# Mutating an antibody Fv against a DUF4911 domain-containing protein

Target, a DUF4911 domain-containing protein from Syntrophales: MIKKWFKLKRNHIAPVQFIVEGYEGMATVSTIDSHSAIIQICIMPDFVQEIVCVMESLKNKYFLEEIKYY

Starting Fv, numbered sequentially along each chain: VH: QVQLQESGPGLVKPSQTLSLTCTVSGYSSTNMGAINWIRQHPGKGLEWIGYIQPSGSTKYNPSLKSRVTISRDTSKNQFSLKLSSVTAADTAVYYCARLDVLFPYWGQGTLVTVSS VL: DVVMTQSPLSLPVTLGQPASISCRSSQSLLSSNGLIYLEWFQQRPGQSPRLLIYGASFRYSGVPDRFSGSGSGTDFTLKISRVEAEDVGVYYCYQRLQSPRTFGQGTKLEIK

Folding the sequences together gives this model.
Amino acid sequence: MIKKWFKLKRNHIAPVQFIVEGYEGMATVSTIDSHSAIIQICIMPDFVQEIVCVMESLKNKYFLEEIKYY
Amino acid sequence: QVQLQESGPGLVKPSQTLSLTCTVSGYSSTNMGAINWIRQHPGKGLEWIGYIQPSGSTKYNPSLKSRVTISRDTSKNQFSLKLSSVTAADTAVYYCARLDVLFPYWGQGTLVTVSS
Amino acid sequence: DVVMTQSPLSLPVTLGQPASISCRSSQSLLSSNGLIYLEWFQQRPGQSPRLLIYGASFRYSGVPDRFSGSGSGTDFTLKISRVEAEDVGVYYCYQRLQSPRTFGQGTKLEIK
Repeated sequence: MIKKWFKLKRNHIAPVQFIVEGYEGMATVSTIDSHSAIIQICIMPDFVQEIVCVMESLKNKYFLEEIKYY
Repeated sequence: QVQLQESGPGLVKPSQTLSLTCTVSGYSSTNMGAINWIRQHPGKGLEWIGYIQPSGSTKYNPSLKSRVTISRDTSKNQFSLKLSSVTAADTAVYYCARLDVLFPYWGQGTLVTVSS
Repeated sequence: DVVMTQSPLSLPVTLGQPASISCRSSQSLLSSNGLIYLEWFQQRPGQSPRLLIYGASFRYSGVPDRFSGSGSGTDFTLKISRVEAEDVGVYYCYQRLQSPRTFGQGTKLEIK
């Protein structure tokens, strides 16, 4: 499993989650901190490039900012 | 923009295999997703047949699982539905579709009639 | 299978008046991830279905704001605040939480 973290607007968490999880078997989304609107994307290793492309296509509409999270 | 088009014979005889192709334009690494097959019986509602994921993994409606195969031609953006041992009950409009929120697009549908 | 039951099956409406369509699922559509996997589709005469509402209450891009969805658990509603002539067609609720994915029977909306 490959993990990536994004900060976004709180009202965009659900739409982004529906979009990413629409790619069934490729990735799942978890809300890490709903107050600061941080989500974790768990990506199947075979689909990292595809999911990265999806997140890039969503970046401007949903104001996604990739972050490091430990 | 992703566009989907169904093609195949409009008439199939009972006991034969129904074979349809979904041609997908604009399908790429930035807009990949599961391709679903759905059918609509005359004067009735919609029935989900199954899908194929970008990985090649498939899932089928248990009501049809023994008779259905969904596949992809990896050298083309074409997806195939095969339904074996058809009867008149398989007469329907067949759609291929993306059912995800980013690209919720359906083909135009193709009528398949199962008749002698 | 999750059975999706729509009411009414036929809905004649006066132009400009509100319309309301119910959908009941035989199982909860609320996932452990907090999302509701209930969608509404519209099929205009002679056309393929198109997505109106996802997640029970989110309008798909480009859908007029006279369409709204509500509900949770097993009881869901699609509302049209003021029916227009272009709204004629069949409306389907749809679930994708459980396999197989299933649709309601459809509600035919007509202008009377």

Every structure and outcome here was computed, and none was measured in a laboratory.

## Round 1: VL p.Asn33Tyr

With p.Asn33Tyr in CDR-L1, the Fv was expected to be a weaker binder than the starting design, which served as the first reference. A small polar amide had become a large aromatic side chain. Neither design could be placed reliably on the target, so no contact could explain the decline.

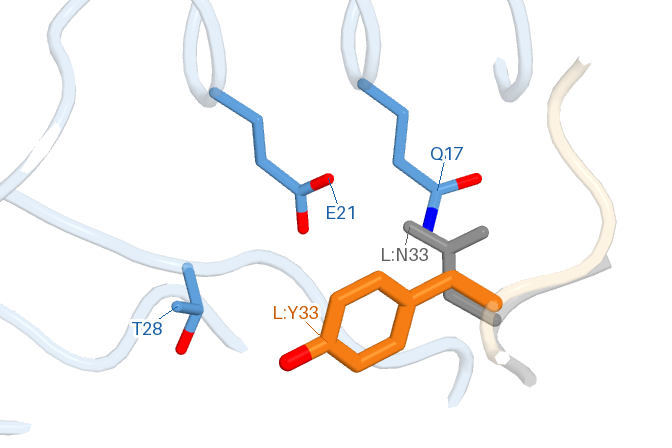
VL p.Asn33Tyr with target Gln17, Glu21 and Thr28, showing the old side chain in gray, the new one in orange and target residues in blue. Each close-up shows one of several predicted models, with close polar atoms joined by dashes; only those that persist from model to model count as bonds in the text.

## Round 2: VL p.Gly55Ser

The CDR-L2 mutation p.Gly55Ser gave what was expected to be a weaker binder. Serine adds a hydroxyl-bearing side chain and allows fewer backbone shapes than glycine. With the binding arrangement uncertain on both sides of the change, the cause stayed unknown, and Gly55 was kept.

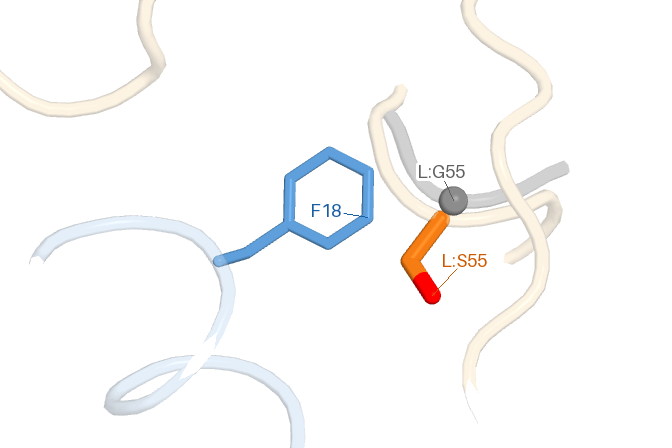
VL p.Gly55Ser beside target Phe18.

## Round 3: VL p.Asn33Asp

Returning to CDR-L1, p.Asn33Asp was also predicted to weaken binding. Aspartate is nearly the same shape as asparagine but carries a negative charge. That charge may have been unwelcome, although neither model was dependable enough to show what it faced. The reference did not change.

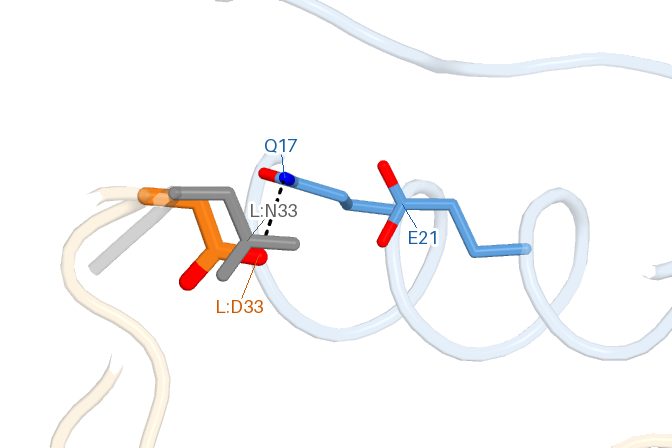
VL p.Asn33Asp with target Gln17 and Glu21.

## Round 4: VL p.Phe58Asn

Introducing p.Phe58Asn into CDR-L2 led to a weaker predicted binder. The mutation exchanged a hydrophobic ring for a short polar group. Losing nonpolar surface was a plausible cost, but the position of the Fv on the target was still unresolved. Phe58 stayed.

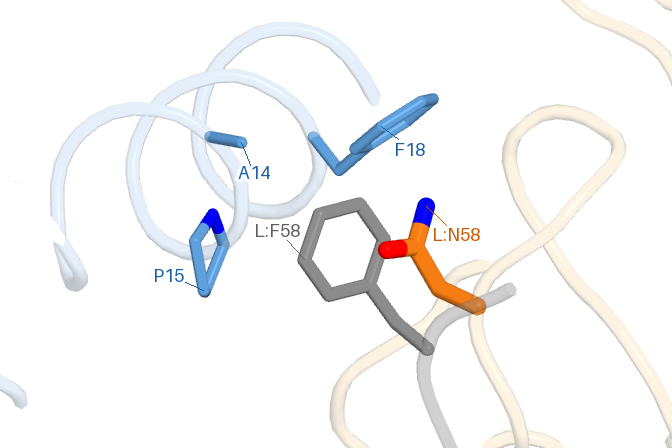
VL p.Phe58Asn with target Ala14, Pro15 and Phe18.

## Round 5: VL p.Tyr37Glu

The variant carrying p.Tyr37Glu in CDR-L1 was expected to bind more weakly and was set aside. It both removed an aromatic ring and added a negative charge. Without a trustworthy complex before or after, the two effects could not be separated.

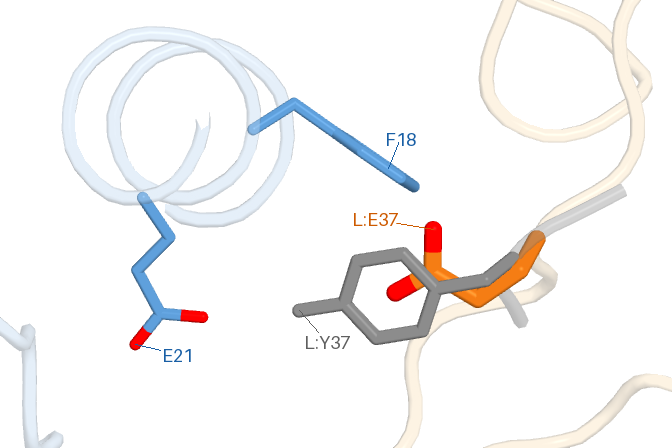
VL p.Tyr37Glu near target Phe18 and Glu21.

## Round 6: VH p.Tyr51Trp

In CDR-H2, p.Tyr51Trp made for a weaker binder in the prediction. Tryptophan kept the aromatic character while adding bulk and giving up the hydroxyl. The models again settled on no reliable orientation and offered no explanation, so the starting design remained the reference.

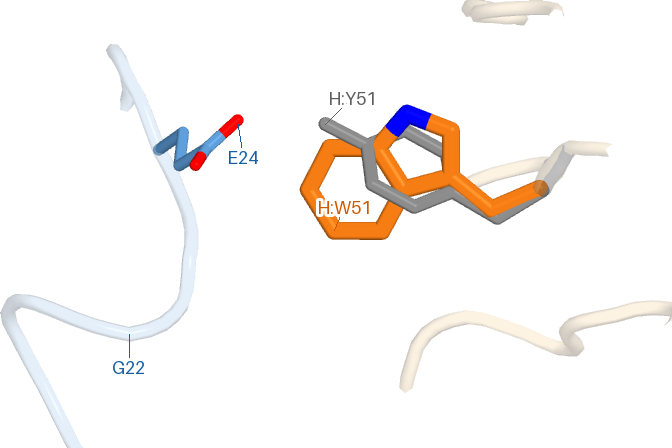
VH p.Tyr51Trp with target Gly22 and Glu24, the old binder laid onto the new pose.

## Round 7: VH p.Ala34Ser and VL p.Asn33Lys

Together, VH p.Ala34Ser in CDR-H1 and VL p.Asn33Lys in CDR-L1 were expected to make a stronger binder, and this design became the reference. Where the earlier complex had been uncertain, there was now an interface to read. VL Lys33 formed a salt bridge with Glu21 on a target helix and a hydrogen bond to the backbone of Val29 in a target strand. VH Ser34 only grazed Glu24 in a target loop.

Lysine's long, positively charged side chain suits an acidic partner, which might also explain why aspartate and tyrosine had not helped at this position. Because the mutations arrived together, however, neither could be given the credit alone.

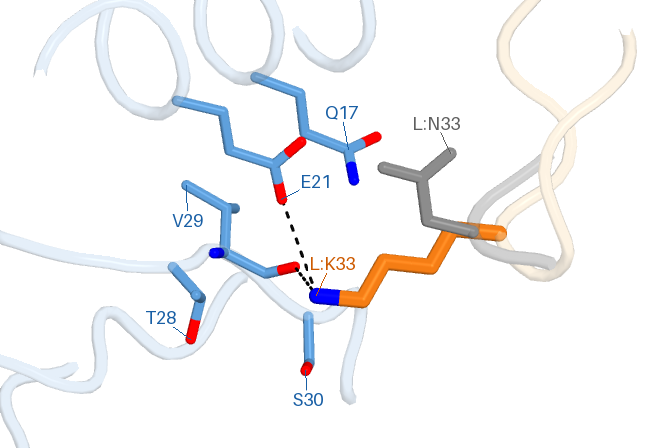
VL p.Asn33Lys with target Gln17, Glu21, Thr28, Val29 and Ser30.

## Round 8: VH p.Ser29Lys

Adding p.Ser29Lys to CDR-H1 left the expected binding strength about the same. The serine had made only slight contact with target Glu50, while the lysine hydrogen-bonded to target Gln49. A flexible side chain may gain little from a polar contact that water could supply equally well. The reference kept Ser29.

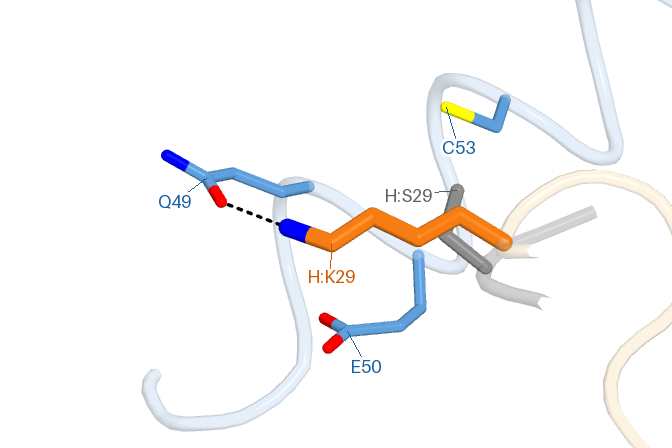
VH p.Ser29Lys with target Gln49, Glu50 and Cys53.

## Round 9: VH p.Ser34Ala and VH p.Leu102Ser

A weaker binder was expected when p.Ser34Ala in CDR-H1 was combined with p.Leu102Ser in CDR-H3. In the reference, Ser34 lightly touched target Glu24, and Leu102 rested against target Ile19 and Tyr23. The variant no longer had a well-defined placement on the target.

A small polar serine is a poor substitute for leucine on a hydrophobic patch, so lost packing was a reasonable suspect. The return to Ala34 could also have contributed. Both mutations were discarded.

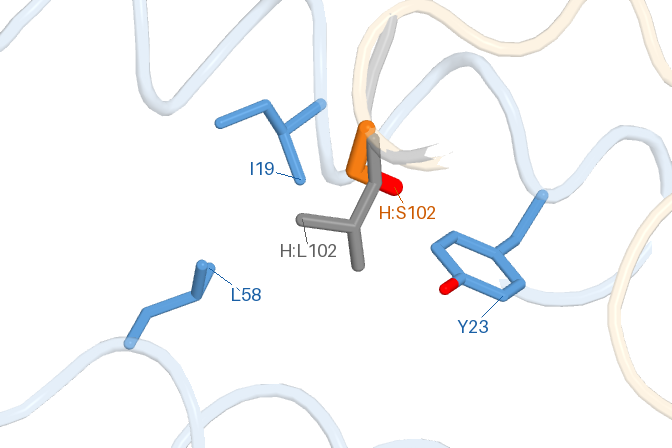
VH p.Leu102Ser with target Ile19, Tyr23 and Leu58, the variant laid onto the earlier design's pose.

## Round 10: VL p.Phe58Tyr

With p.Phe58Tyr in CDR-L2, the Fv was expected to be neither a stronger nor a weaker binder. Phenylalanine had lain against Ala14, Pro15 and Phe18 of the target helix. Tyrosine kept the contacts with Ala14 and Pro15 but not Phe18. The ring apparently still covered enough of this nonpolar surface, and the reference was retained.

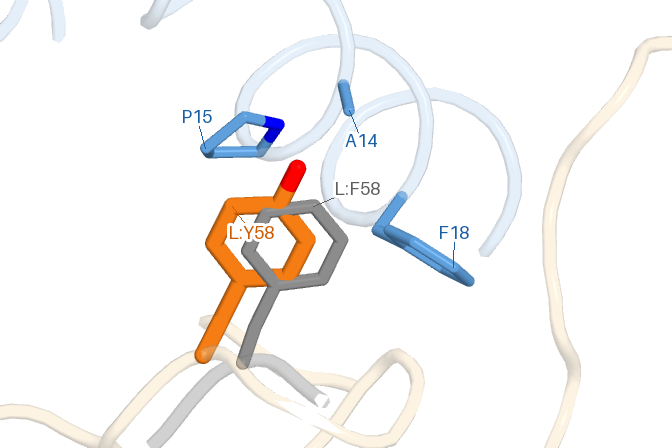
VL p.Phe58Tyr against target Ala14, Pro15 and Phe18.

## Round 11: VH p.Leu102Met

The CDR-H3 mutation p.Leu102Met made little difference to predicted binding. Methionine packed against target Ile19 and Tyr23, just as leucine had. This suggested that the patch would accept a hydrophobic side chain of similar size, whether branched or not. Leu102 remained in the reference.

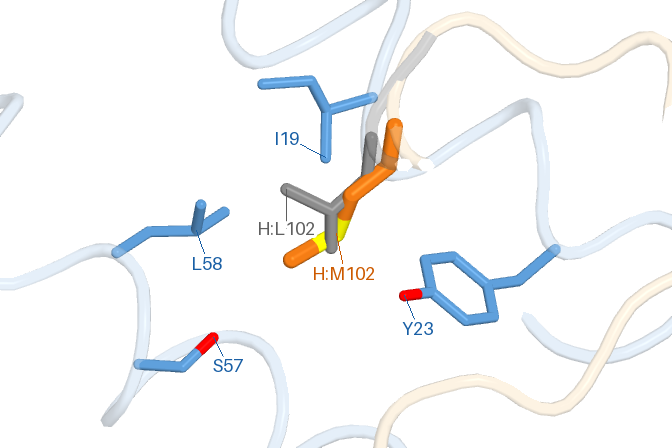
VH p.Leu102Met with target Ile19, Tyr23, Ser57 and Leu58.

## Round 12: VL p.Phe58Leu

An equally strong binder, more or less, was expected from p.Phe58Leu in CDR-L2. Leucine preserved the packing with target Pro15 and Phe18 while losing Ala14. Taken with the tyrosine and asparagine variants, this implied that nonpolar bulk mattered more here than an aromatic ring. The mutation was not carried forward.

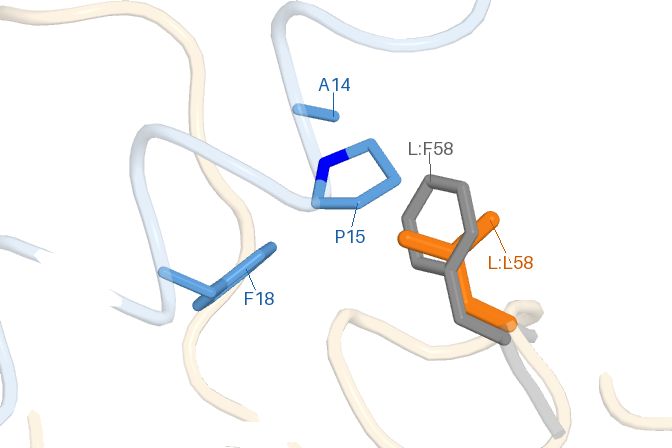
VL p.Phe58Leu against target Ala14, Pro15 and Phe18.

## Round 13: VH p.Asp100Asn

With p.Asp100Asn in CDR-H3, the design was expected to be a stronger binder and took over as the reference. Aspartate had simply packed against target Gly22, where the helix gives way to a loop. Asparagine kept that contact, added packing with Tyr23 and hydrogen-bonded to the Gly22 backbone. Nearby, VH Leu102 lost its contact with target Tyr23 and gained one with target Leu58.

An amide can donate a hydrogen bond to a backbone carbonyl, which a charged carboxylate cannot. Removing a negative charge near target Glu21 and Glu24 may have helped as well.

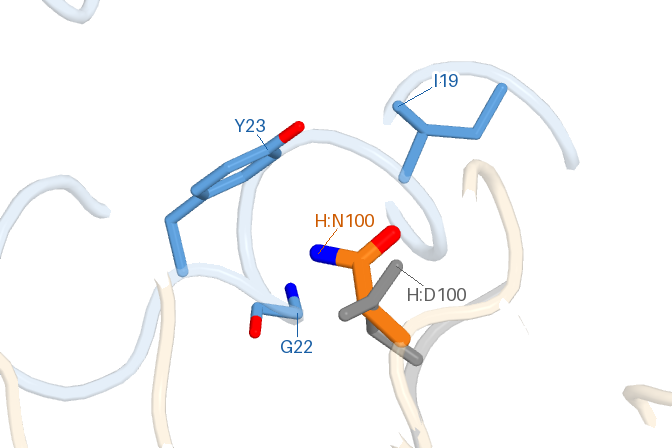
VH p.Asp100Asn with target Ile19, Gly22 and Tyr23.

## Round 14: VL p.Tyr37Trp

The CDR-L1 mutation p.Tyr37Trp produced what was expected to be a much stronger binder, and it was adopted into the reference. Tyrosine had packed against target Phe18 and hydrogen-bonded to Glu21. Tryptophan gave up that hydrogen bond and packed against both residues. Elsewhere, VL Arg96 in CDR-L3 gained a salt bridge with target Glu24.

The broader indole ring probably covered this face of the helix better, and it may have settled the Fv so that Arg96 could reach its partner. This reading also fitted round 5, where glutamate offered no ring and the same charge as Glu21.

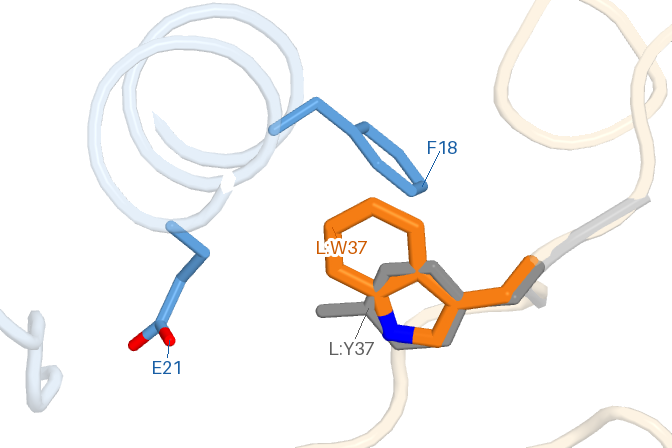
VL p.Tyr37Trp against target Phe18 and Glu21.

## Round 15: VH p.Met32Phe and VH p.Pro54Ser

Pairing p.Met32Phe in CDR-H1 with p.Pro54Ser in CDR-H2 was expected to yield a weaker binder. Met32 had packed against target Glu50, whereas phenylalanine merely brushed Tyr23. Pro54 had sat against target Met26 and Phe47, and serine kept only Phe47. VH Tyr51 also lost its packing with target Glu24.

The rigid phenyl ring may have fitted less well than flexible methionine, and serine lacked proline's nonpolar surface and backbone restraint. Either change could have been responsible, and neither was kept.

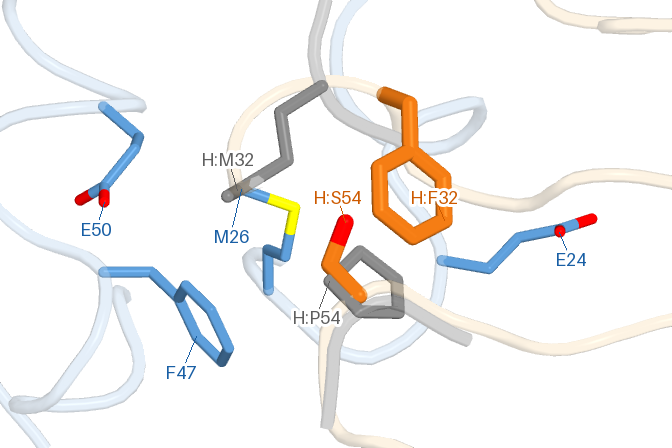
VH p.Met32Phe and p.Pro54Ser with target Glu24, Met26, Phe47 and Glu50.

## Round 16: VL p.Phe58Tyr

Tried on the updated reference, p.Phe58Tyr in CDR-L2 again left expected binding essentially unchanged. This time tyrosine matched phenylalanine's packing with target Ala14, Pro15 and Phe18. The hydroxyl brought no evident benefit, and Phe58 was retained.

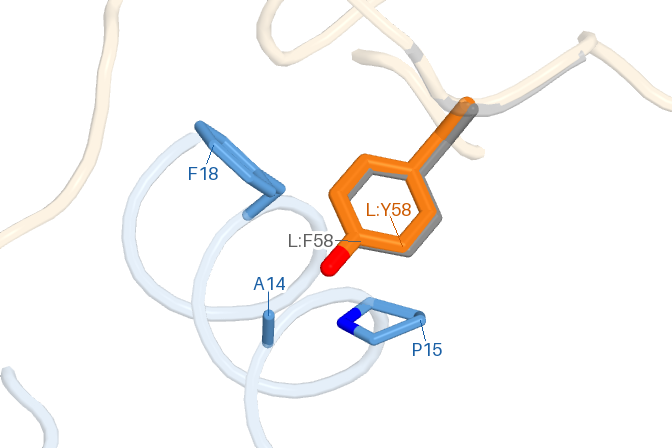
VL p.Phe58Tyr with target Ala14, Pro15 and Phe18.

## The final design

The best design was the reference established in round 14: VH: QVQLQESGPGLVKPSQTLSLTCTVSGYSSTNMGSINWIRQHPGKGLEWIGYIQPSGSTKYNPSLKSRVTISRDTSKNQFSLKLSSVTAADTAVYYCARLNVLFPYWGQGTLVTVSS VL: DVVMTQSPLSLPVTLGQPASISCRSSQSLLSSKGLIWLEWFQQRPGQSPRLLIYGASFRYSGVPDRFSGSGSGTDFTLKISRVEAEDVGVYYCYQRLQSPRTFGQGTKLEIK

It carried VH p.Ala34Ser, VH p.Asp100Asn, VL p.Asn33Lys and VL p.Tyr37Trp. It was expected to be a far stronger binder than the starting Fv, and its interface was modelled with confidence.

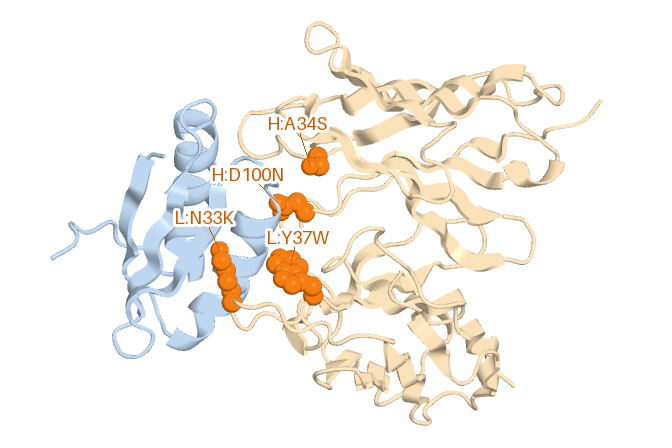
The whole final complex, with the target in pale blue, the binder in pale orange and side chains that differ from the start as orange spheres.

## What this target wants from a binder

The predictions favored nonpolar cover for the target helix around Phe18 and Ile19. VL Trp37, Leu35, Tyr54 and Phe58, along with VH Val101, gathered around Phe18, while VH Val101 and Leu102 met Ile19. Tryptophan was clearly preferred at VL 37. Other sites were more tolerant: VL 58 accepted phenylalanine, tyrosine or leucine, and VH 102 accepted leucine or methionine.

They also favored positive charges and hydrogen-bond donors facing the acidic stretch from Glu21 to Glu24. VL Lys33 paired with Glu21, and VL Arg96 and Arg101 paired with Glu24, which also accepted a hydrogen bond from VH Ser34. At VH 100, a neutral amide was preferred, bonding in the final model to the backbone of target Ile19 and Gly22. Further along, VH Met32 lay against target Glu50 and VH Pro54 against Met26 and Phe47, and these were better left alone than changed as a pair.

The main things the predictions disfavored were acidic side chains at VL 33, VL 37 and VH 100, and small polar residues in place of hydrophobic packing. Extra bulk was no general remedy, since VL Tyr33, VL Ser55 and VH Trp51 each lowered predicted binding. Those cautions were less well explained, because the early variants, including the acidic ones in VL, never gave a reliable structure.